# Replacements in a minibinder against Bacteroides beta-galactosidase

Target, beta-galactosidase from Bacteroides: MEKLPKELLSEDKNTRVSVAYEAETAVMKGKFQKKEHRKQMGVFFSKGNSIEWNVSTGLVQVYALRFKYMNTSGKPIPVLMKFIDAKRVVLKEDIQIFPETPDKWKMMSTTTGTFINAGHYKVLLSADTMEGLAFDALDIQ

Starting minibinder: MSLEEYALEYARQSLKRSGFKDEKEIESGLESVRELPNLVRYLGYRYMRDNGLLSDEEKLEARNFARNHGFIEED

Folding the sequences together gives this model.
Amino acid sequence: MEKLPKELLSEDKNTRVSVAYEAETAVMKGKFQKKEHRKQMGVFFSKGNSIEWNVSTGLVQVYALRFKYMNTSGKPIPVLMKFIDAKRVVLKEDIQIFPETPDKWKMMSTTTGTFINAGHYKVLLSADTMEGLAFDALDIQ
Amino acid sequence: MSLEEYALEYARQSLKRSGFKDEKEIESGLESVRELPNLVRYLGYRYMRDNGLLSDEEKLEARNFARNHGFIEED
């Protein structure tokens, strides 16, 4: 059996189907390295300050936004999260804290906070620095 | 209030919306935010804008700051 699609591997106990958007396909600013860790490709920031995913939704619902990440910096890292529609309207803007993790991938989750129409959106994370953060994917469910 | 005080109040409200329930977790997050001067300035401007505390000149300054520091998407 070939490797399962990432969205199937990231599915939790929720019956909703998740769609995974790989971090390596996002738009990054700063200094970063794409590398494999624990059998999954990730984007590892050394002096980066943003990562932006382009995502598509097919249903009208409140979506879970799940970040698969590591934070080996030794402290929690706060970032600004924006959920942005195709007309550049910021639909949600919140601080997300990425807690310290051991040297393995963990999930940090939030939601869109309101019902979202089918369409194309951007999920932007930004801060002064994201040094010590690594991202595997953004799962939308 | 100072810009930092506005920023930390905005951050506190944001952390609560994100599901942080323990005051120790919230205070730890705020201490982490305090260490990021550009984020603090951005959040302070956001609080002031949301509360009608910015002049038209300050709104432009805040927008330019956010763009220059990557808090607004570039096209």

All structures and binding effects described here were computed, not measured.

## Y42->W

Predicted affinity fell sharply with Y42->W. In binder helix 3, Y42 had rested against target L80 and E93 and hydrogen-bonded to K82 and E93. The mutant could not be placed reliably, perhaps because tryptophan is bulkier and lacks the hydroxyl.

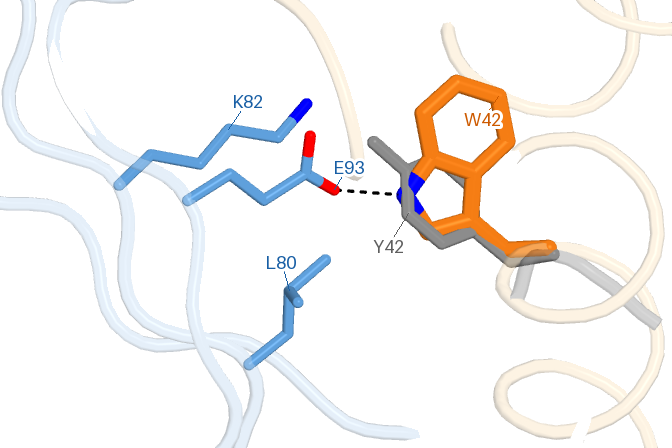
Y42->W, with the old side chain gray, the new one orange and target L80, K82 and E93 blue. These views use one predicted model apiece and draw its polar contacts as dashes; only those that persist from model to model count as bonds in the text.

## L36->K + R46->V

This mutant was predicted to bind far more weakly. Binder loop residue L36 had lain against target P78 and D128, while R46 in helix 3 formed a salt bridge with target E93. No dependable binding mode emerged, and either replacement could have been responsible.

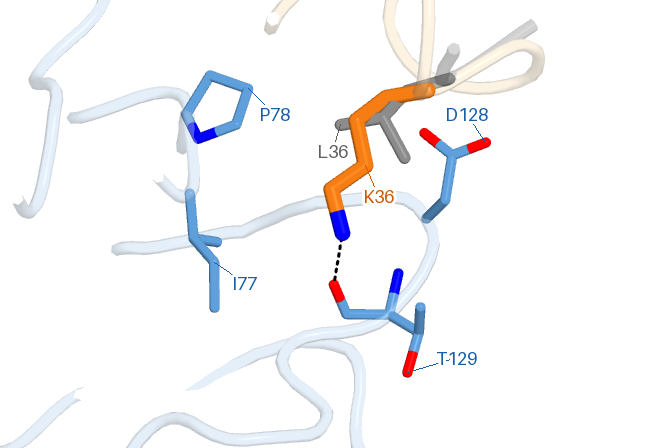
L36->K beside target P78 and D128.

## I72->L

With I72->L, predicted affinity rose, and the mutant became the baseline. In the binder's C-terminal loop, isoleucine had only grazed target K82. Leucine made a backbone hydrogen bond to K82 and contacted target L124, and an unfavorable approach of binder E73 to target E52 disappeared. Its different branching may have let the loop settle.

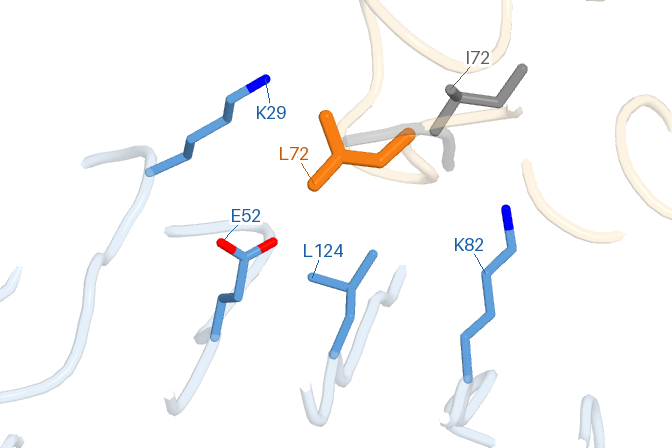
I72->L with target E52, K82 and L124.

## E31->A + G70->N

The pair raised predicted affinity and was carried forward. Binder position 31, in helix 2, made no lasting contact with either side chain. N70 kept glycine's backbone hydrogen bond to target S126 while touching K29 and hydrogen-bonding to N49, which also gained a bond to the backbone of binder H69. These contacts pointed to N70, although it was not tested alone.

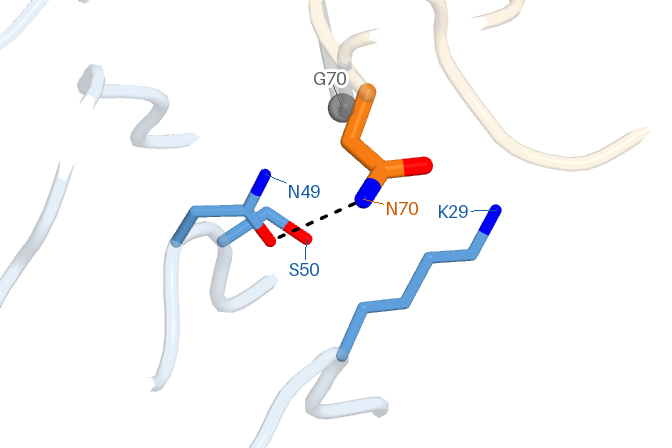
G70->N near target K29, N49 and S50.

## N70->Q

N70->Q caused a large fall in predicted affinity. Glutamine hydrogen-bonded to target K29, but the bonds to target N49 and S126 were lost, including that from binder H69. The extra methylene probably made the side chain too long for this network.

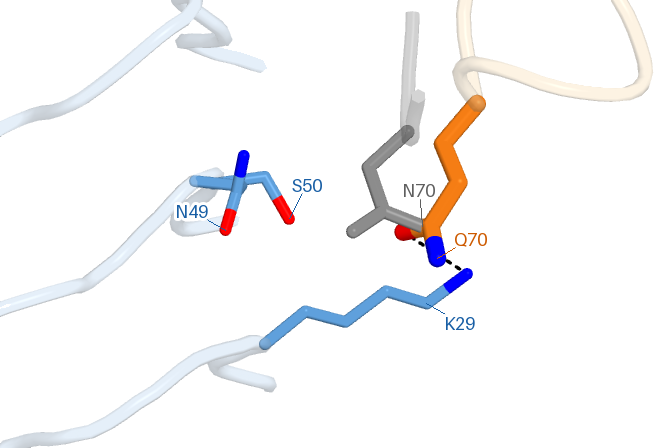
N70->Q beside target K29 and N49.

## F20->V + P37->I + R46->M

Much weaker binding was predicted for this mutant. Binder F20 had contacted target I97, P37 had skimmed target D128, and R46 had paired with target E93. A smaller hydrophobe, an altered start to helix 3 or the lost charge could have mattered, but no reliable complex was obtained.

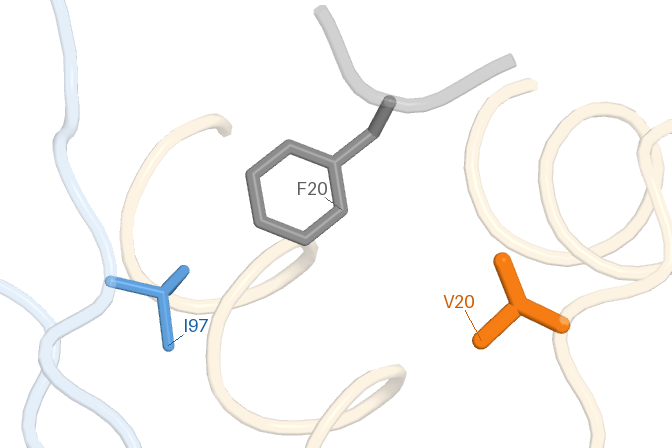
F20->V near target I97, with the mutant overlaid on the baseline pose.

## E73->G

Predicted affinity was essentially unchanged by E73->G, which was not retained. The binder's glutamate had leaned on target I84, whereas glycine only brushed E52 and L124. The acidic side chain apparently contributed little overall.

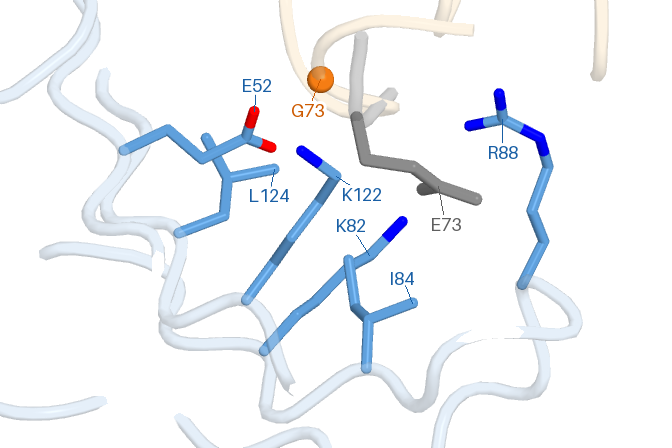
E73->G among target E52, I84 and L124.

## L36->V + N70->Q

Together these replacements lowered predicted affinity. Binder V36 preserved the contacts with target P78 and D128, although binder N38 and L39 lost their backbone bonds to D128, and N38 gained a different bond to it. Q70 touched target N49 without asparagine's hydrogen bonds, consistent with the harm done by N70->Q alone.

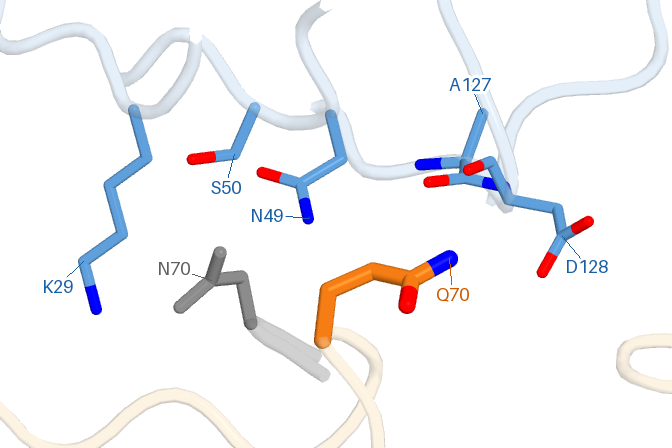
N70->Q with target K29, N49 and D128.

## Y10->W + E73->P

This mutant was predicted to bind more tightly and became the baseline. In binder helix 1, Y10 had scarcely reached target E93, whereas W10 spanned L80, E93 and I95. P73 kept the contact with target I84, added L124 and made a backbone hydrogen bond to R88, while binder E74 reached target V27. Broader nonpolar coverage and a stiffer loop may both have helped.

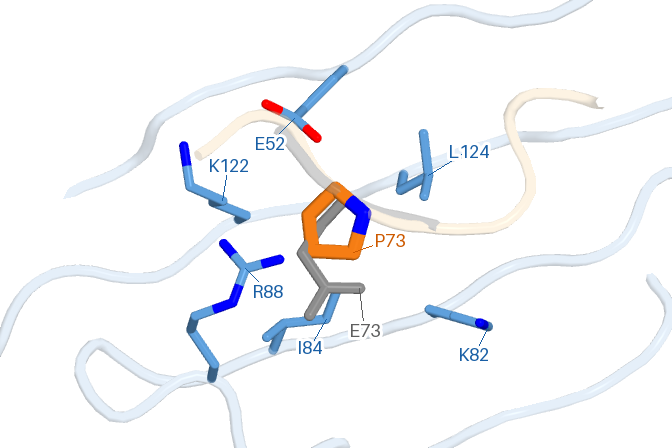
E73->P among target I84, R88 and L124.

## V33->Y + L36->K + P73->M

Predicted affinity dropped steeply for this combination. Binder V33 and L36 had both met target P78, and P73 had lain against target I84 and L124. No trustworthy pose remained. Both mutants containing L36->K behaved this way, suggesting that lysine suited the P78 patch poorly, though neither isolated it.

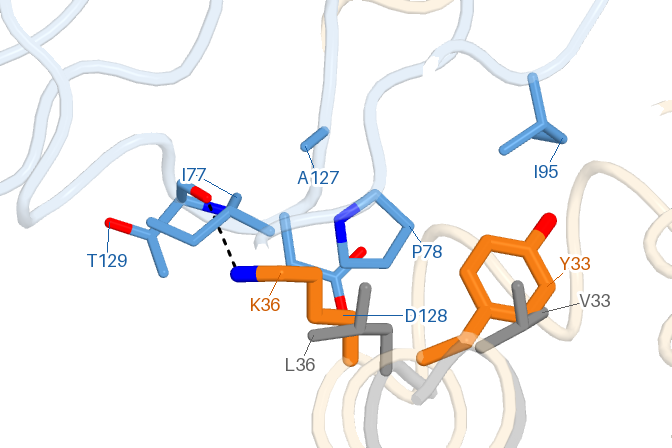
V33->Y + L36->K around target P78, I95 and D128.

## A11->I + L15->M + R17->Q

These helix 1 replacements greatly weakened predicted binding. Binder I11 settled against target I95, and M15 kept leucine's contact with I97. However, Q17 lost arginine's salt bridge to target D94 and its bond to the E93 backbone, and binder W10 left target L80 and E93. The missing charge or crowding of W10 might explain the fall.

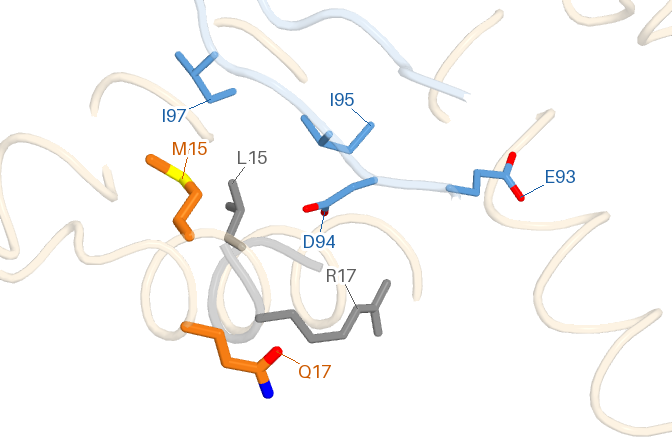
L15->M + R17->Q along target E93, D94, I95 and I97.

## F20->S + V33->W

A large fall in predicted affinity accompanied this pair. Binder F20 had no persistent contact in this baseline, and neither did serine. W33 lost valine's contact with target P78, binder S32 also left P78, and binder L43 left target I95. Tryptophan was possibly too large for this part of helix 2.

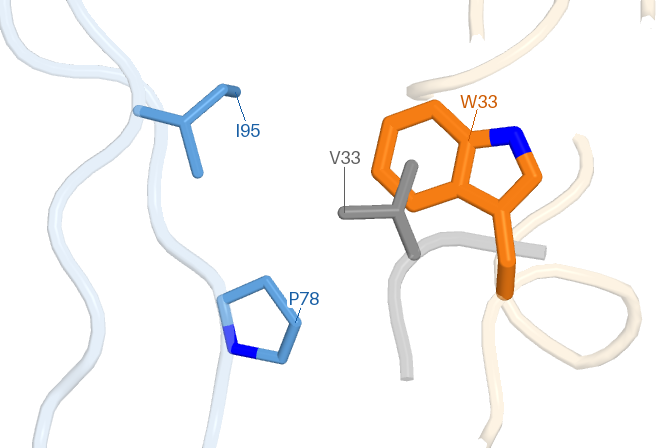
V33->W near target P78 and I95.

## S18->E + V33->I + R46->I

Predicted affinity rose, and all three replacements entered the baseline. Binder S18 had by now only skirted the target strand. The longer E18 formed a salt bridge with target K92 and hydrogen bonds to Q96 and T110, despite lying near the like-charged D94. I33 kept target P78 and added I95. I46 gave up the salt bridge to target E93, and binder Y42 lost its bond to E93, so both interactions appeared dispensable here.

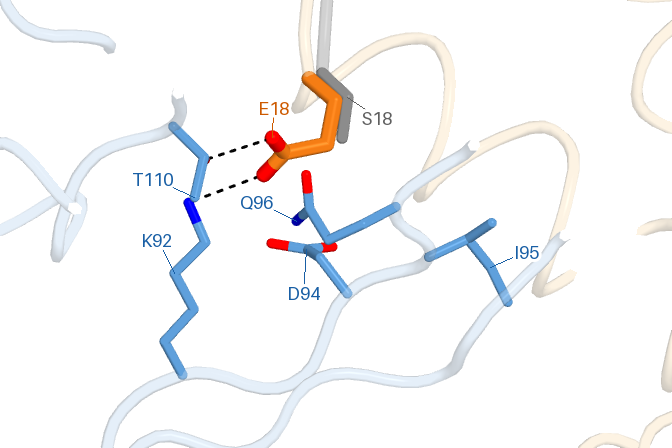
S18->E among target K92, D94, Q96 and T110.

## E18->L + L72->Q

The mutant was predicted to bind much more weakly. Binder L18 touched target Q96 but could not reproduce glutamate's salt bridge or hydrogen bonds. Position 72 made only marginal contact with target K82 and L124 before and after, so losing E18 seemed the likelier cause.

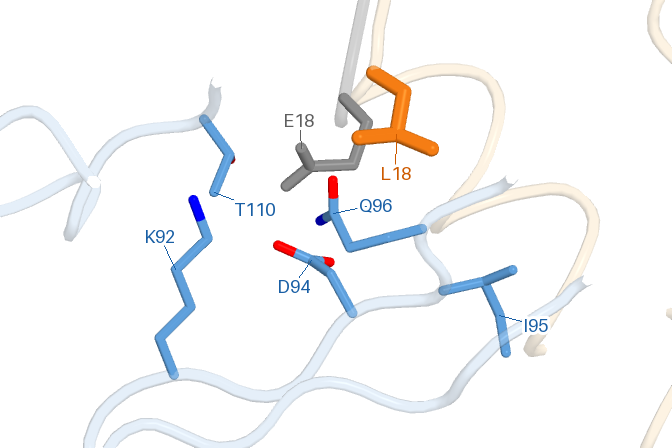
E18->L beside target K92, Q96 and T110.

## L72->V

L72->V left predicted affinity about level, and the baseline kept leucine. Both side chains only grazed target K82 and L124, while binder P73 gained a contact with target K122. Either aliphatic residue seemed adequate at this stage.

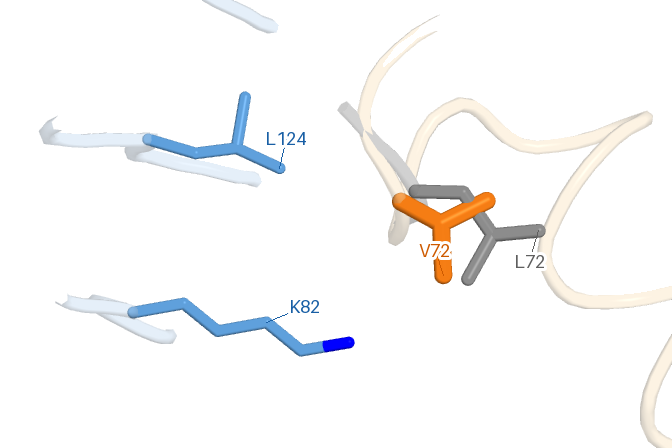
L72->V near target K82 and L124.

## W10->H + F71->T

Predicted affinity fell heavily with this pair. Binder H10 hydrogen-bonded to target D94 but abandoned tryptophan's coverage of L80, E93 and I95. T71 lost phenylalanine's packing against target S126 and its backbone bond to K82. The binder shifted, and its S14 and L15 no longer pressed against target I95. One or both large rings had probably anchored it.

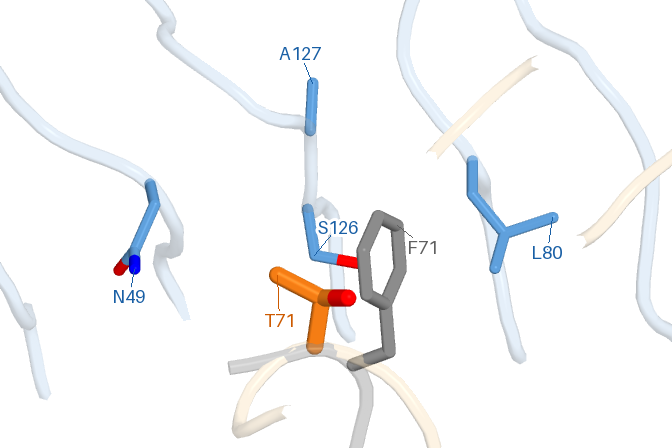
F71->T with target L80, S126 and A127.

## G19->A + L39->R

Far weaker binding was predicted after these replacements. Binder G19 had made no stable contact, whereas L39 in helix 3 had touched target I95 and bonded through its backbone to D128. The mutant had no well-defined placement. Arginine may have put charge into a nonpolar site, or alanine may have strained the loop.

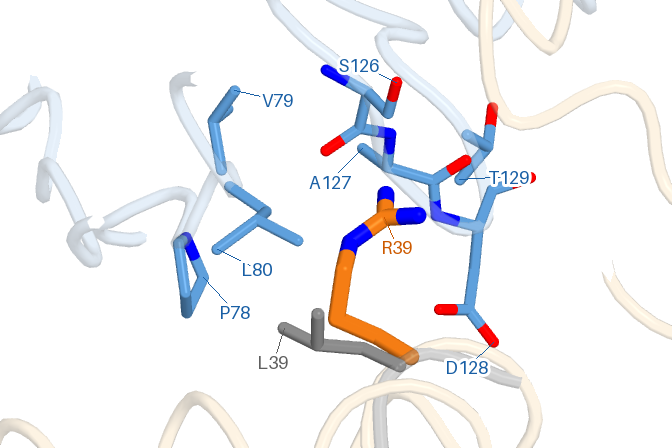
L39->R near target P78, L80 and D128, with the mutant overlaid on the baseline pose.

## Y10->W + S18->E + E31->A + V33->I + R46->I + G70->N + I72->L + E73->P

The best design carried these replacements and was predicted to bind far more tightly than the start, with a confidently modelled interface.

Final sequence: MSLEEYALEWARQSLKREGFKDEKEIESGLASIRELPNLVRYLGYIYMRDNGLLSDEEKLEARNFARNHNFLPED

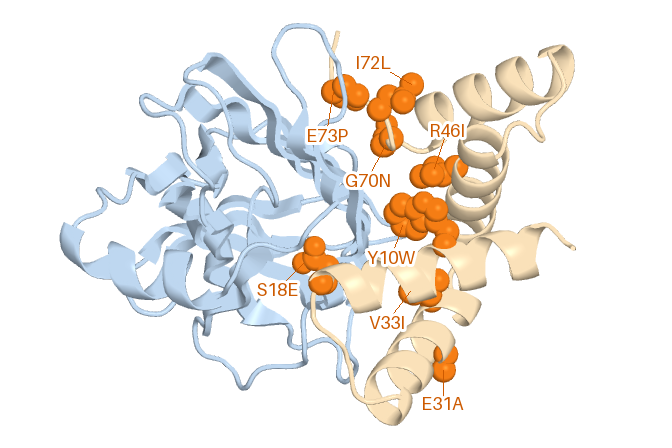
The final complex, with the target pale blue, the binder pale orange and side chains that differ from the start as orange spheres.

The predictions favored nonpolar coverage of target P78, L80, I95 and I97, supplied by a large aromatic at binder position 10 and medium aliphatic residues at 15, 33, 36, 39 and 43. Around this patch they favored matched polar partners: binder R17 for target D94, E18 for K92, Q96 and T110, Y42 for K82, and R49 for E93. In the binder's C-terminal loop, the preferred set was a short amide at 70 facing target N49, an aromatic at 71, leucine or valine at 72, proline at 73 and an acid at 74 facing target K29.

The clearest replacements to avoid were Y42->W and N70->Q, each of which sharply lowered predicted affinity alone. With less certainty, because other replacements accompanied them, the predictions also disfavored positive charge at binder positions 36 and 39, aromatics at 33, smaller polar residues at 10 and 71, and removal of the charges at 17 and 18.